Student: Which surface does this minibinder cover? Its target is a four helix bundle protein from Bacillales.

Target: MWVPDFRKNALYQRSLDLAHEVYRTVEEDGENIEETEAIQLRKRVVRITKKITHAIVQQNIKMKFKSLNEAKLELELLLKQVYKLCDKKRIDEFNGFNIDYYADQVIKLTNHYFGKYRKEKPSCKD

Starting binder: MKIKDLSEEEFKELVQELADLLKEKDVDGAIEVMKEYDDPNTGAVAIYVLILLQEEGGISAEELDELSDKVMEEFLKFYFELEYNR

The predicted pose of the binder on its target:
């Protein structure tokens, strides 16, 4: 159809998968996770998904690059937090592995789009 | 109903309806419209509408950031509840 939709975009779909896995983990491990930790984990995946979506729908290449870089930063912070919580036995090790799996896929896809945009964009200046 | 099945006219009506709601910061109203489609693409369409509003001067960049956070949070909650918690 003439209207593009985002189901063809693997980065968008994987970001939803990651967000779902984090939401599921916070629910399942909720007895062992402090309320502030659960809130922060959910807010991180909301930001990740938002920035990825902004990058996908935005036409301005500079803004796409900015949004992808911010999403990558948030993905790295999410994983550091998840690893810390797994070390403290607040997140089940299996759930931590699942989050890592999806986060790694999202990171790889963001790096793919970084490479694509750098090849198409003149280096530095305006 | 799926967003991909909308005609061009139907999609423009959806975009306008979401824009009217989001310009007034009616996130709850926007979410109710999105629930009609049961389609994860509605989250992306809502963010697209917010970007259009900001480009047209209907909302500020700060409002875009704030409303995008709220919209995405509410979208993820209802989408996951439909998929897993029932």
């Amino acid at each position: 159809m003439w209207v593009p939709d985002f189901r063809k975009n693997a980065l968008y779909q994987r970001s939803l998968d990651l967000a779902h896995e984090v939401y599921r983990t916070v629910e399942e491990d909720g007895e062992n996770i402090e309320e502030t930790e659960a809130i922060q984990l959910r807010k991180r995946v909301v930001r990740i998904t938002k920035k990825i979506t902004h990058a996908i729908v935005q036409q301005n290449i500079k803004m796409k690059f900015k949004s992808l870089n911010e999403a990558k930063l948030e993905l790295e912070l999410l994983l550091k937090q998840v690893y810390k919580l797994c070390d403290k036995k607040r997140i089940d090790e299996f759930n931590g592995f699942n989050i890592d799996y999806y986060a790694d896929q999202v990171i790889k896809l963001t790096n793919h789009y970084f490479g694509k945009y750098r090849k198409e964009k003149p280096s530095c200046k305006d | 109903m799926k967003i991909k099945d909308l005609s061009e006219e139907e999609f423009k009506e959806l975009v306008q309806e979401l824009a009217d709601l989001l310009k007034e910061k009616d996130v709850d109203g926007a979410i109710e419209v999105m629930k009609e489609y049961d389609d994860p693409n509605t989250g992306a369409v809502a963010i697209y509408v917010l970007i259009l509003l900001q480009e047209e001067g209907g909302i500020s960049a700060e409002e875009l950031d704030e409303l995008s956070d709220k919209v995405m949070e509410e979208f993820l909650k209802f989408y996951f509840e439909l998929e897993y918690n029932r």

Tutor: It covers a helical face including the target's Y12, A19, Y23, V46, K50, H54 and V57, plus its N-terminal loop, mainly using binder helices 3 and 4. Every structure and outcome here is computed rather than measured.

Student: In binder helix 4, D65 forms a salt bridge with target K50. Is predicted binding tighter or looser after D65E?

Tutor: Neither, really. The longer glutamate bridges both K50 and K51 on the target, without evident benefit. The starting design remains the parent.

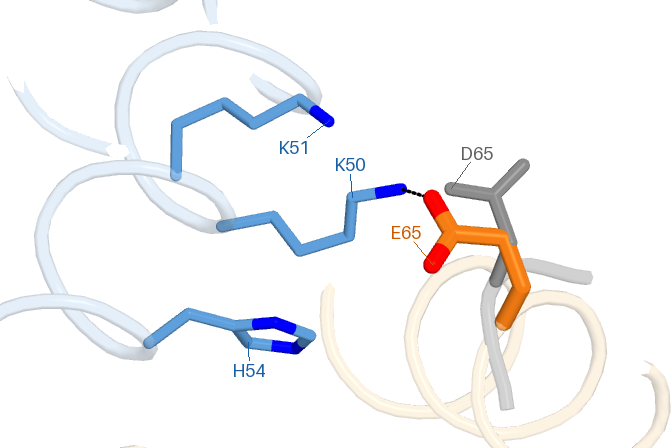
D65E beside target K50, K51 and H54, with the old side chain gray, the new one orange and target residues blue. Here and below, any dashes link polar atoms that lie close in one sampled model; the text counts only contacts that most of the models share.

Student: E8, in binder helix 1, has no steady target contact. Would E8K make modelled binding worse or better?

Tutor: Neither. The lysine rests against target W2, but the mutation isn't kept.

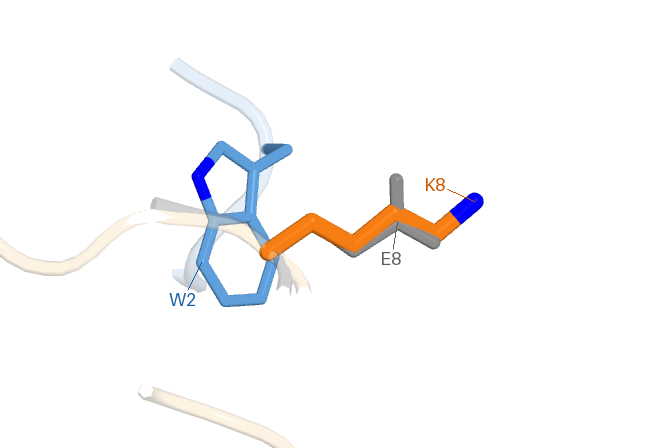
E8K beside target W2.

Student: Binder A44, in helix 3, touches target F6 and Y12, with a backbone hydrogen bond to Y12. Is A44N likely to gain or lose affinity?

Tutor: Predicted affinity holds. Asparagine touches both rings and bonds to the F6 backbone instead, perhaps an even trade.

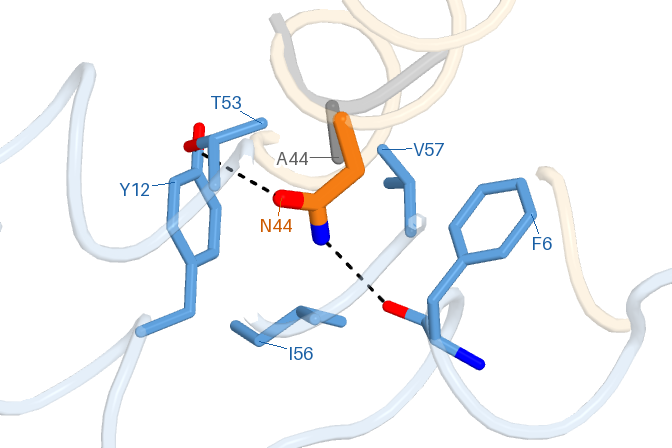
A44N among target F6, Y12, T53, I56 and V57.

Student: Binder E73, in helix 4, lies against target V46. Should E73Q be avoided?

Tutor: Not necessarily; it's predicted to be neutral. Glutamine keeps that contact, which apparently needs no charge.

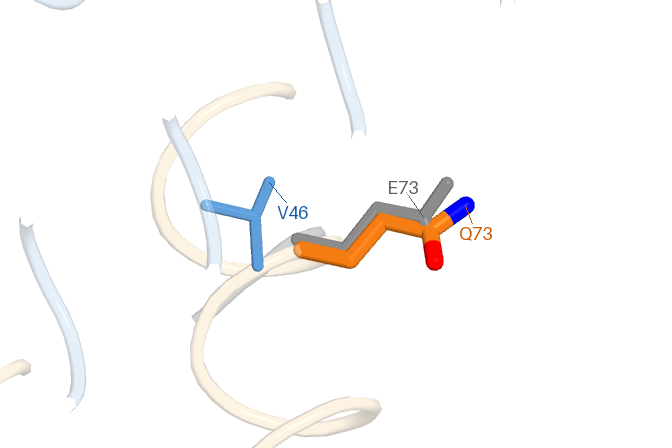
E73Q beside target V46.

Student: Binder Y48, in helix 3, meets target V57. Is Y48V an upgrade over the parent?

Tutor: No, it's a predicted downgrade. Valine touches target V3 and V57, and other binder residues reach target M1, but a small branched side chain probably can't replace the ring's broad surface.

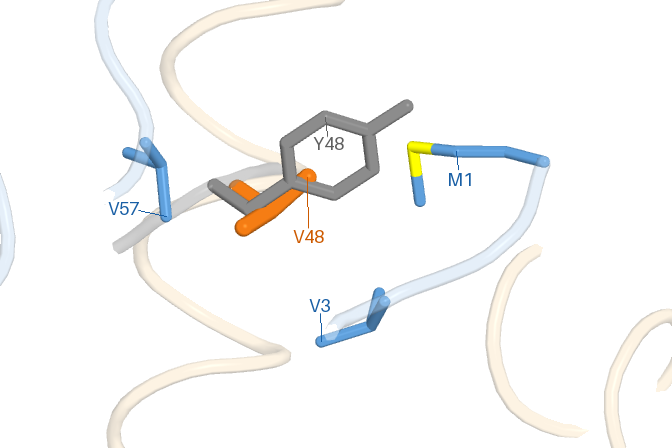
Y48V near target M1, V3 and V57.

Student: In binder helix 1, F11 touches target V3, while E8 has no steady partner. Does E8W/F11L improve predicted binding?

Tutor: No, this candidate is expected to bind worse. Tryptophan reaches target M1 and W2, while leucine makes no lasting contact. Losing the phenyl ring may matter, but this pair doesn't separate the mutations.

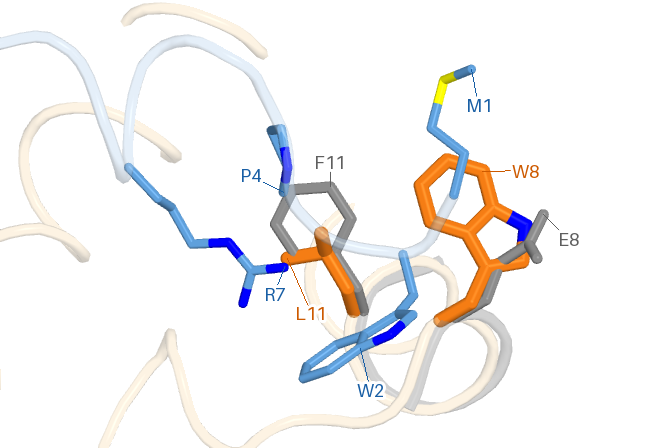
E8W/F11L near target M1, W2, P4 and R7, with the old binder laid onto the new pose.

Student: Binder L76, in helix 4, sits against target A19 and V46. Tighter or looser after L76D?

Tutor: Far looser, by prediction, and no reliable bound arrangement emerges. Burying a carboxylate against those nonpolar side chains would probably strip away its water without compensation.

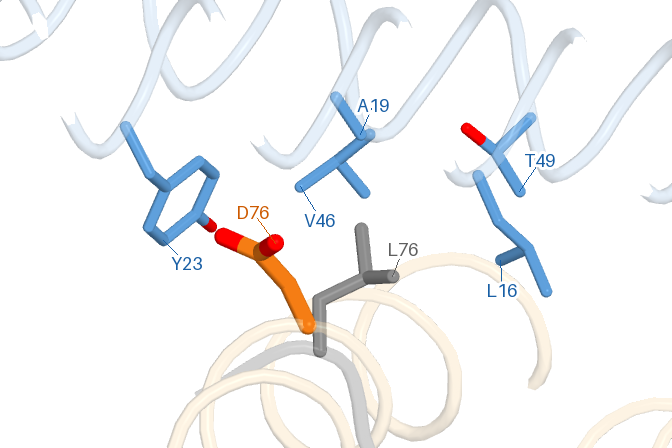
L76D laid onto the parent's pose, near target L16, A19, Y23, V46 and T49.

Student: Binder I47, in helix 3, contacts target T53 and H54. Would I47Y make binding worse or better in the model?

Tutor: Worse. Tyrosine also reaches target K50, but binder M72 loses touch with that lysine, and binder N41 stops packing against target F6. The bulkier ring may disturb the surrounding fit.

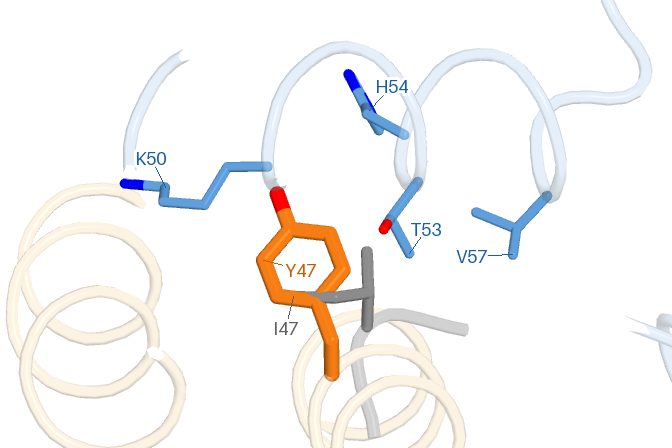
I47Y beside target K50, T53, H54 and V57.

Student: Binder M72, in helix 4, nestles against target V46, T49 and K50. Is M72E likely to gain or lose affinity?

Tutor: It's predicted to lose a great deal. Glutamate keeps V46 and hydrogen-bonds to T49, but no longer packs against T49 or K50. That bond probably can't repay the cost of burying a charge.

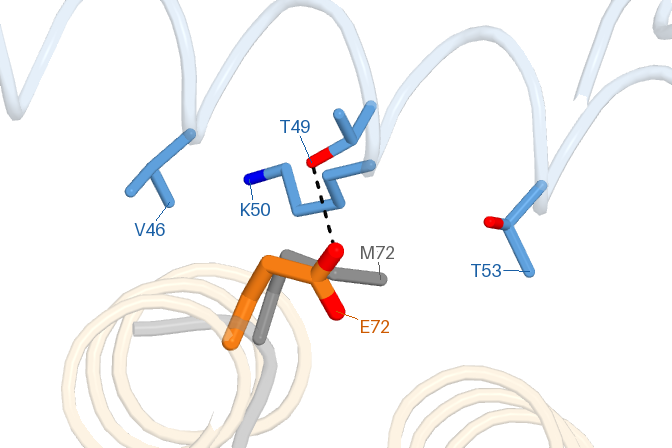
M72E among target V46, T49, K50 and T53.

Student: Binder T42, in helix 3, makes no consistent target contact. Should T42A be avoided?

Tutor: Not necessarily; computed binding is about the same. Alanine also stays off the target, which may explain the tolerance.

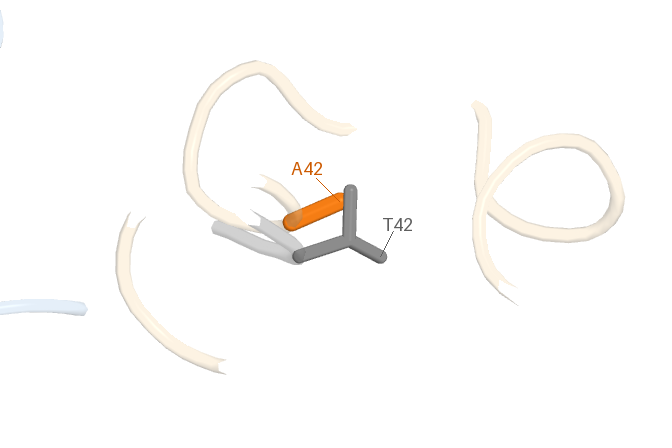
T42A, with no target residue close enough to draw.

Student: The parent still has E8 without a steady partner and I47 against target T53 and H54. Is E8D/I47Y an upgrade?

Tutor: No, it's a large predicted downgrade. Aspartate forms a salt bridge with target R7, and tyrosine again adds target K50. I47Y alone costs less, so E8D seems to add harm in this combination, though the contacts don't explain why.

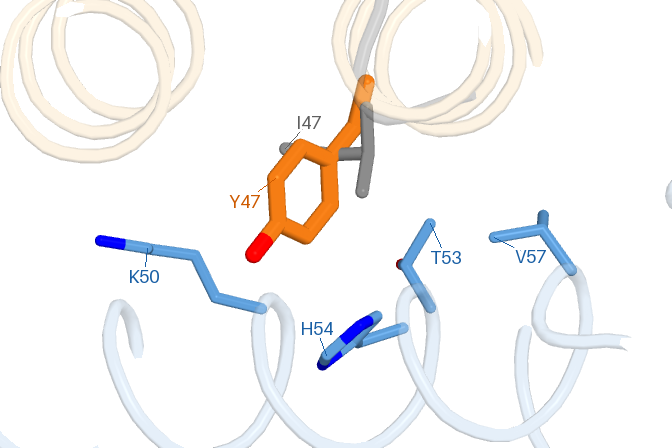
I47Y in the E8D/I47Y candidate, beside target K50, T53, H54 and V57.

Student: Back to binder Y48, against target V57. Does Y48F help?

Tutor: Yes, predicted binding goes up, and this candidate becomes the parent. Phenylalanine keeps V57 and adds target M1. Together with the valine result, that suggests this nonpolar patch suits a ring, preferably without a hydroxyl.

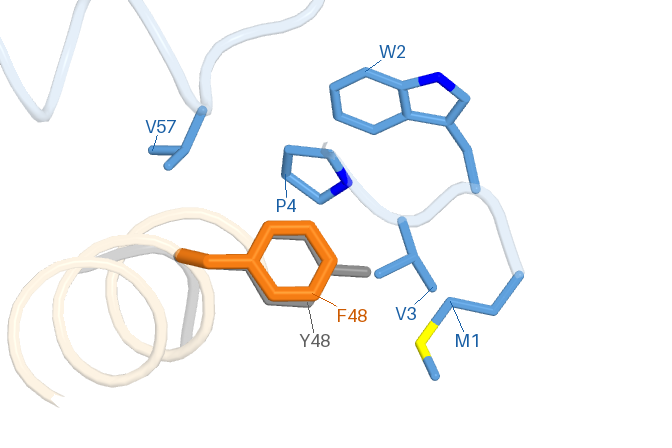
Y48F near target M1, W2, V3, P4 and V57.

Student: In binder helix 4, L64 leans on target H54 and E83 only grazes target H20. Tighter or looser after L64Q/E83L?

Tutor: Tighter in the prediction, so both mutations carry forward. Glutamine hydrogen-bonds to H54, while leucine still just brushes H20. The new bond or the removed charge could help, but neither mutation is isolated.

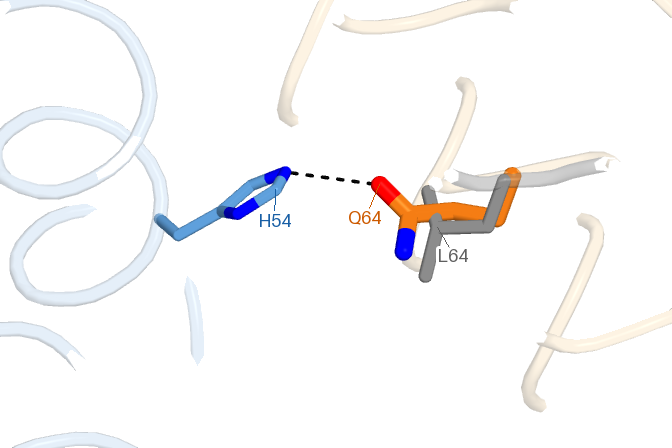
L64Q beside target H54.

Student: Binder P40, in helix 3, hydrogen-bonds through its backbone to target Y12, and binder F80, in helix 4, covers target A19, H20 and Y23. Would P40L/F80E be worse or better?

Tutor: Worse, as modelled. Leucine keeps the backbone bond and adds target L16. Glutamate bonds to H20 and still touches Y23, but loses A19. Lost aromatic packing is a plausible cause, though either mutation could contribute.

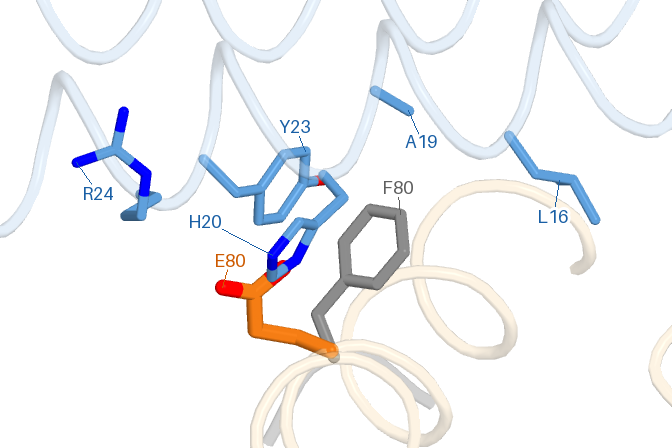
F80E near target L16, A19, H20, Y23 and R24.

Student: In this parent, binder F11 touches target M1 and V3. Is F11L alone likely to gain or lose affinity?

Tutor: A large loss is predicted. Leucine keeps only V3, and binder helix 3 loses contacts with target F6, Y12 and H54, despite gains elsewhere. The ring may help seat the target's loop and, through it, the neighboring interface.

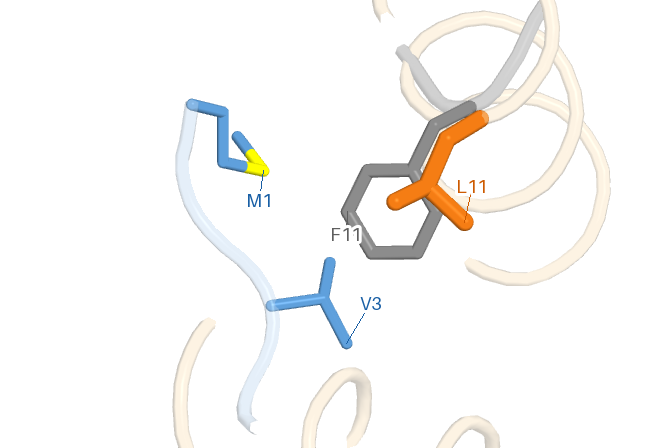
F11L beside target M1 and V3.

Student: Binder D69, in helix 4, lies against target K50 and forms a salt bridge with it. Should D69M be avoided?

Tutor: No, it boosts predicted binding and joins the parent. Methionine gives up the bridge but spreads across target V46, R47 and K50. Binder M72 also reaches target T53, and binder E73 pairs with target K43. Arginine and lysine have long hydrocarbon stems, and covering them probably outweighs the lost charge pair.

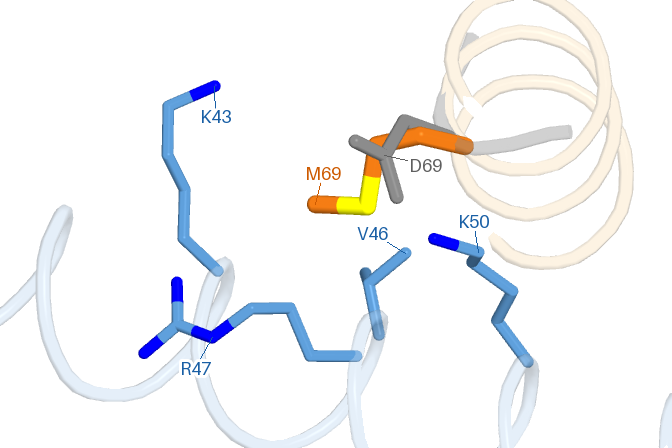
D69M among target K43, V46, R47 and K50.

Student: Binder K12, in helix 1, has no steady contact, and binder P40 has its backbone bond to target Y12. Is K12E/P40E an upgrade?

Tutor: No, it's a predicted sideways move, so the parent stays. Binder E12 touches target M1. Binder E40 keeps the backbone bond, hydrogen-bonds to target Q13 and touches target L16. These extra contacts bring no clear benefit.

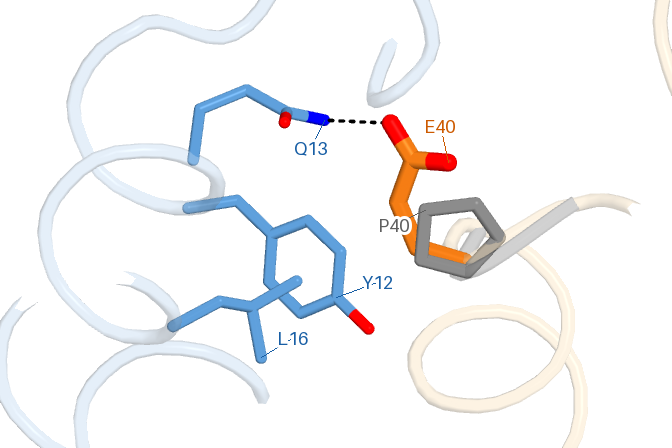
P40E beside target Y12, Q13 and L16.

Student: Which design is best overall?

Tutor: The one carrying Y48F/L64Q/D69M/E83L. It is predicted to bind far better than the start, with a confidently modelled interface.

Final binder: MKIKDLSEEEFKELVQELADLLKEKDVDGAIEVMKEYDDPNTGAVAIFVLILLQEEGGISAEEQDELSMKVMEEFLKFYFELLYNR

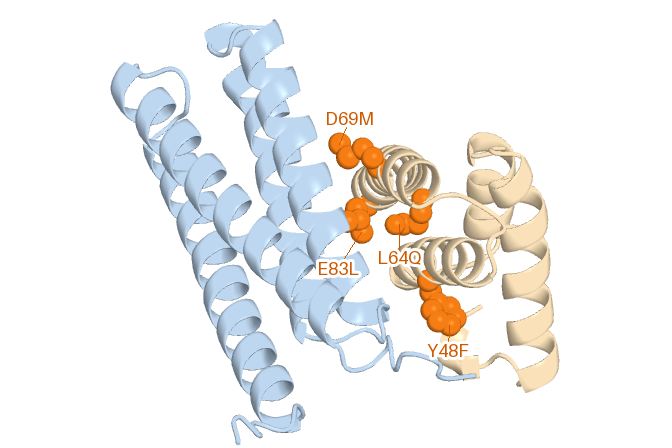
The final complex, with the target pale blue, the binder pale orange and side chains that differ from the start as orange spheres.

Student: So what does this target want from a binder?

Tutor: The predictions favor well-fitted nonpolar side chains. On helix 4, that means binder M69, M72 and L76 around target V46, and probably an aromatic F80 against target A19, H20 and Y23. Near the target's N-terminal loop, they favor phenylalanine at binder positions 11 and 48, and against target T53 and H54, isoleucine over tyrosine at binder position 47.

Polar contacts accompany that core, with binder D65 pairing with target K50 and binder E73 with target K43. Binder Q64 and L83 are supported only as a pair.

The predictions argue against acids at binder positions 72 and 76, and against swapping the rings at 11 and 48 for smaller aliphatic side chains. An added salt bridge or hydrogen bond doesn't by itself promise better computed binding.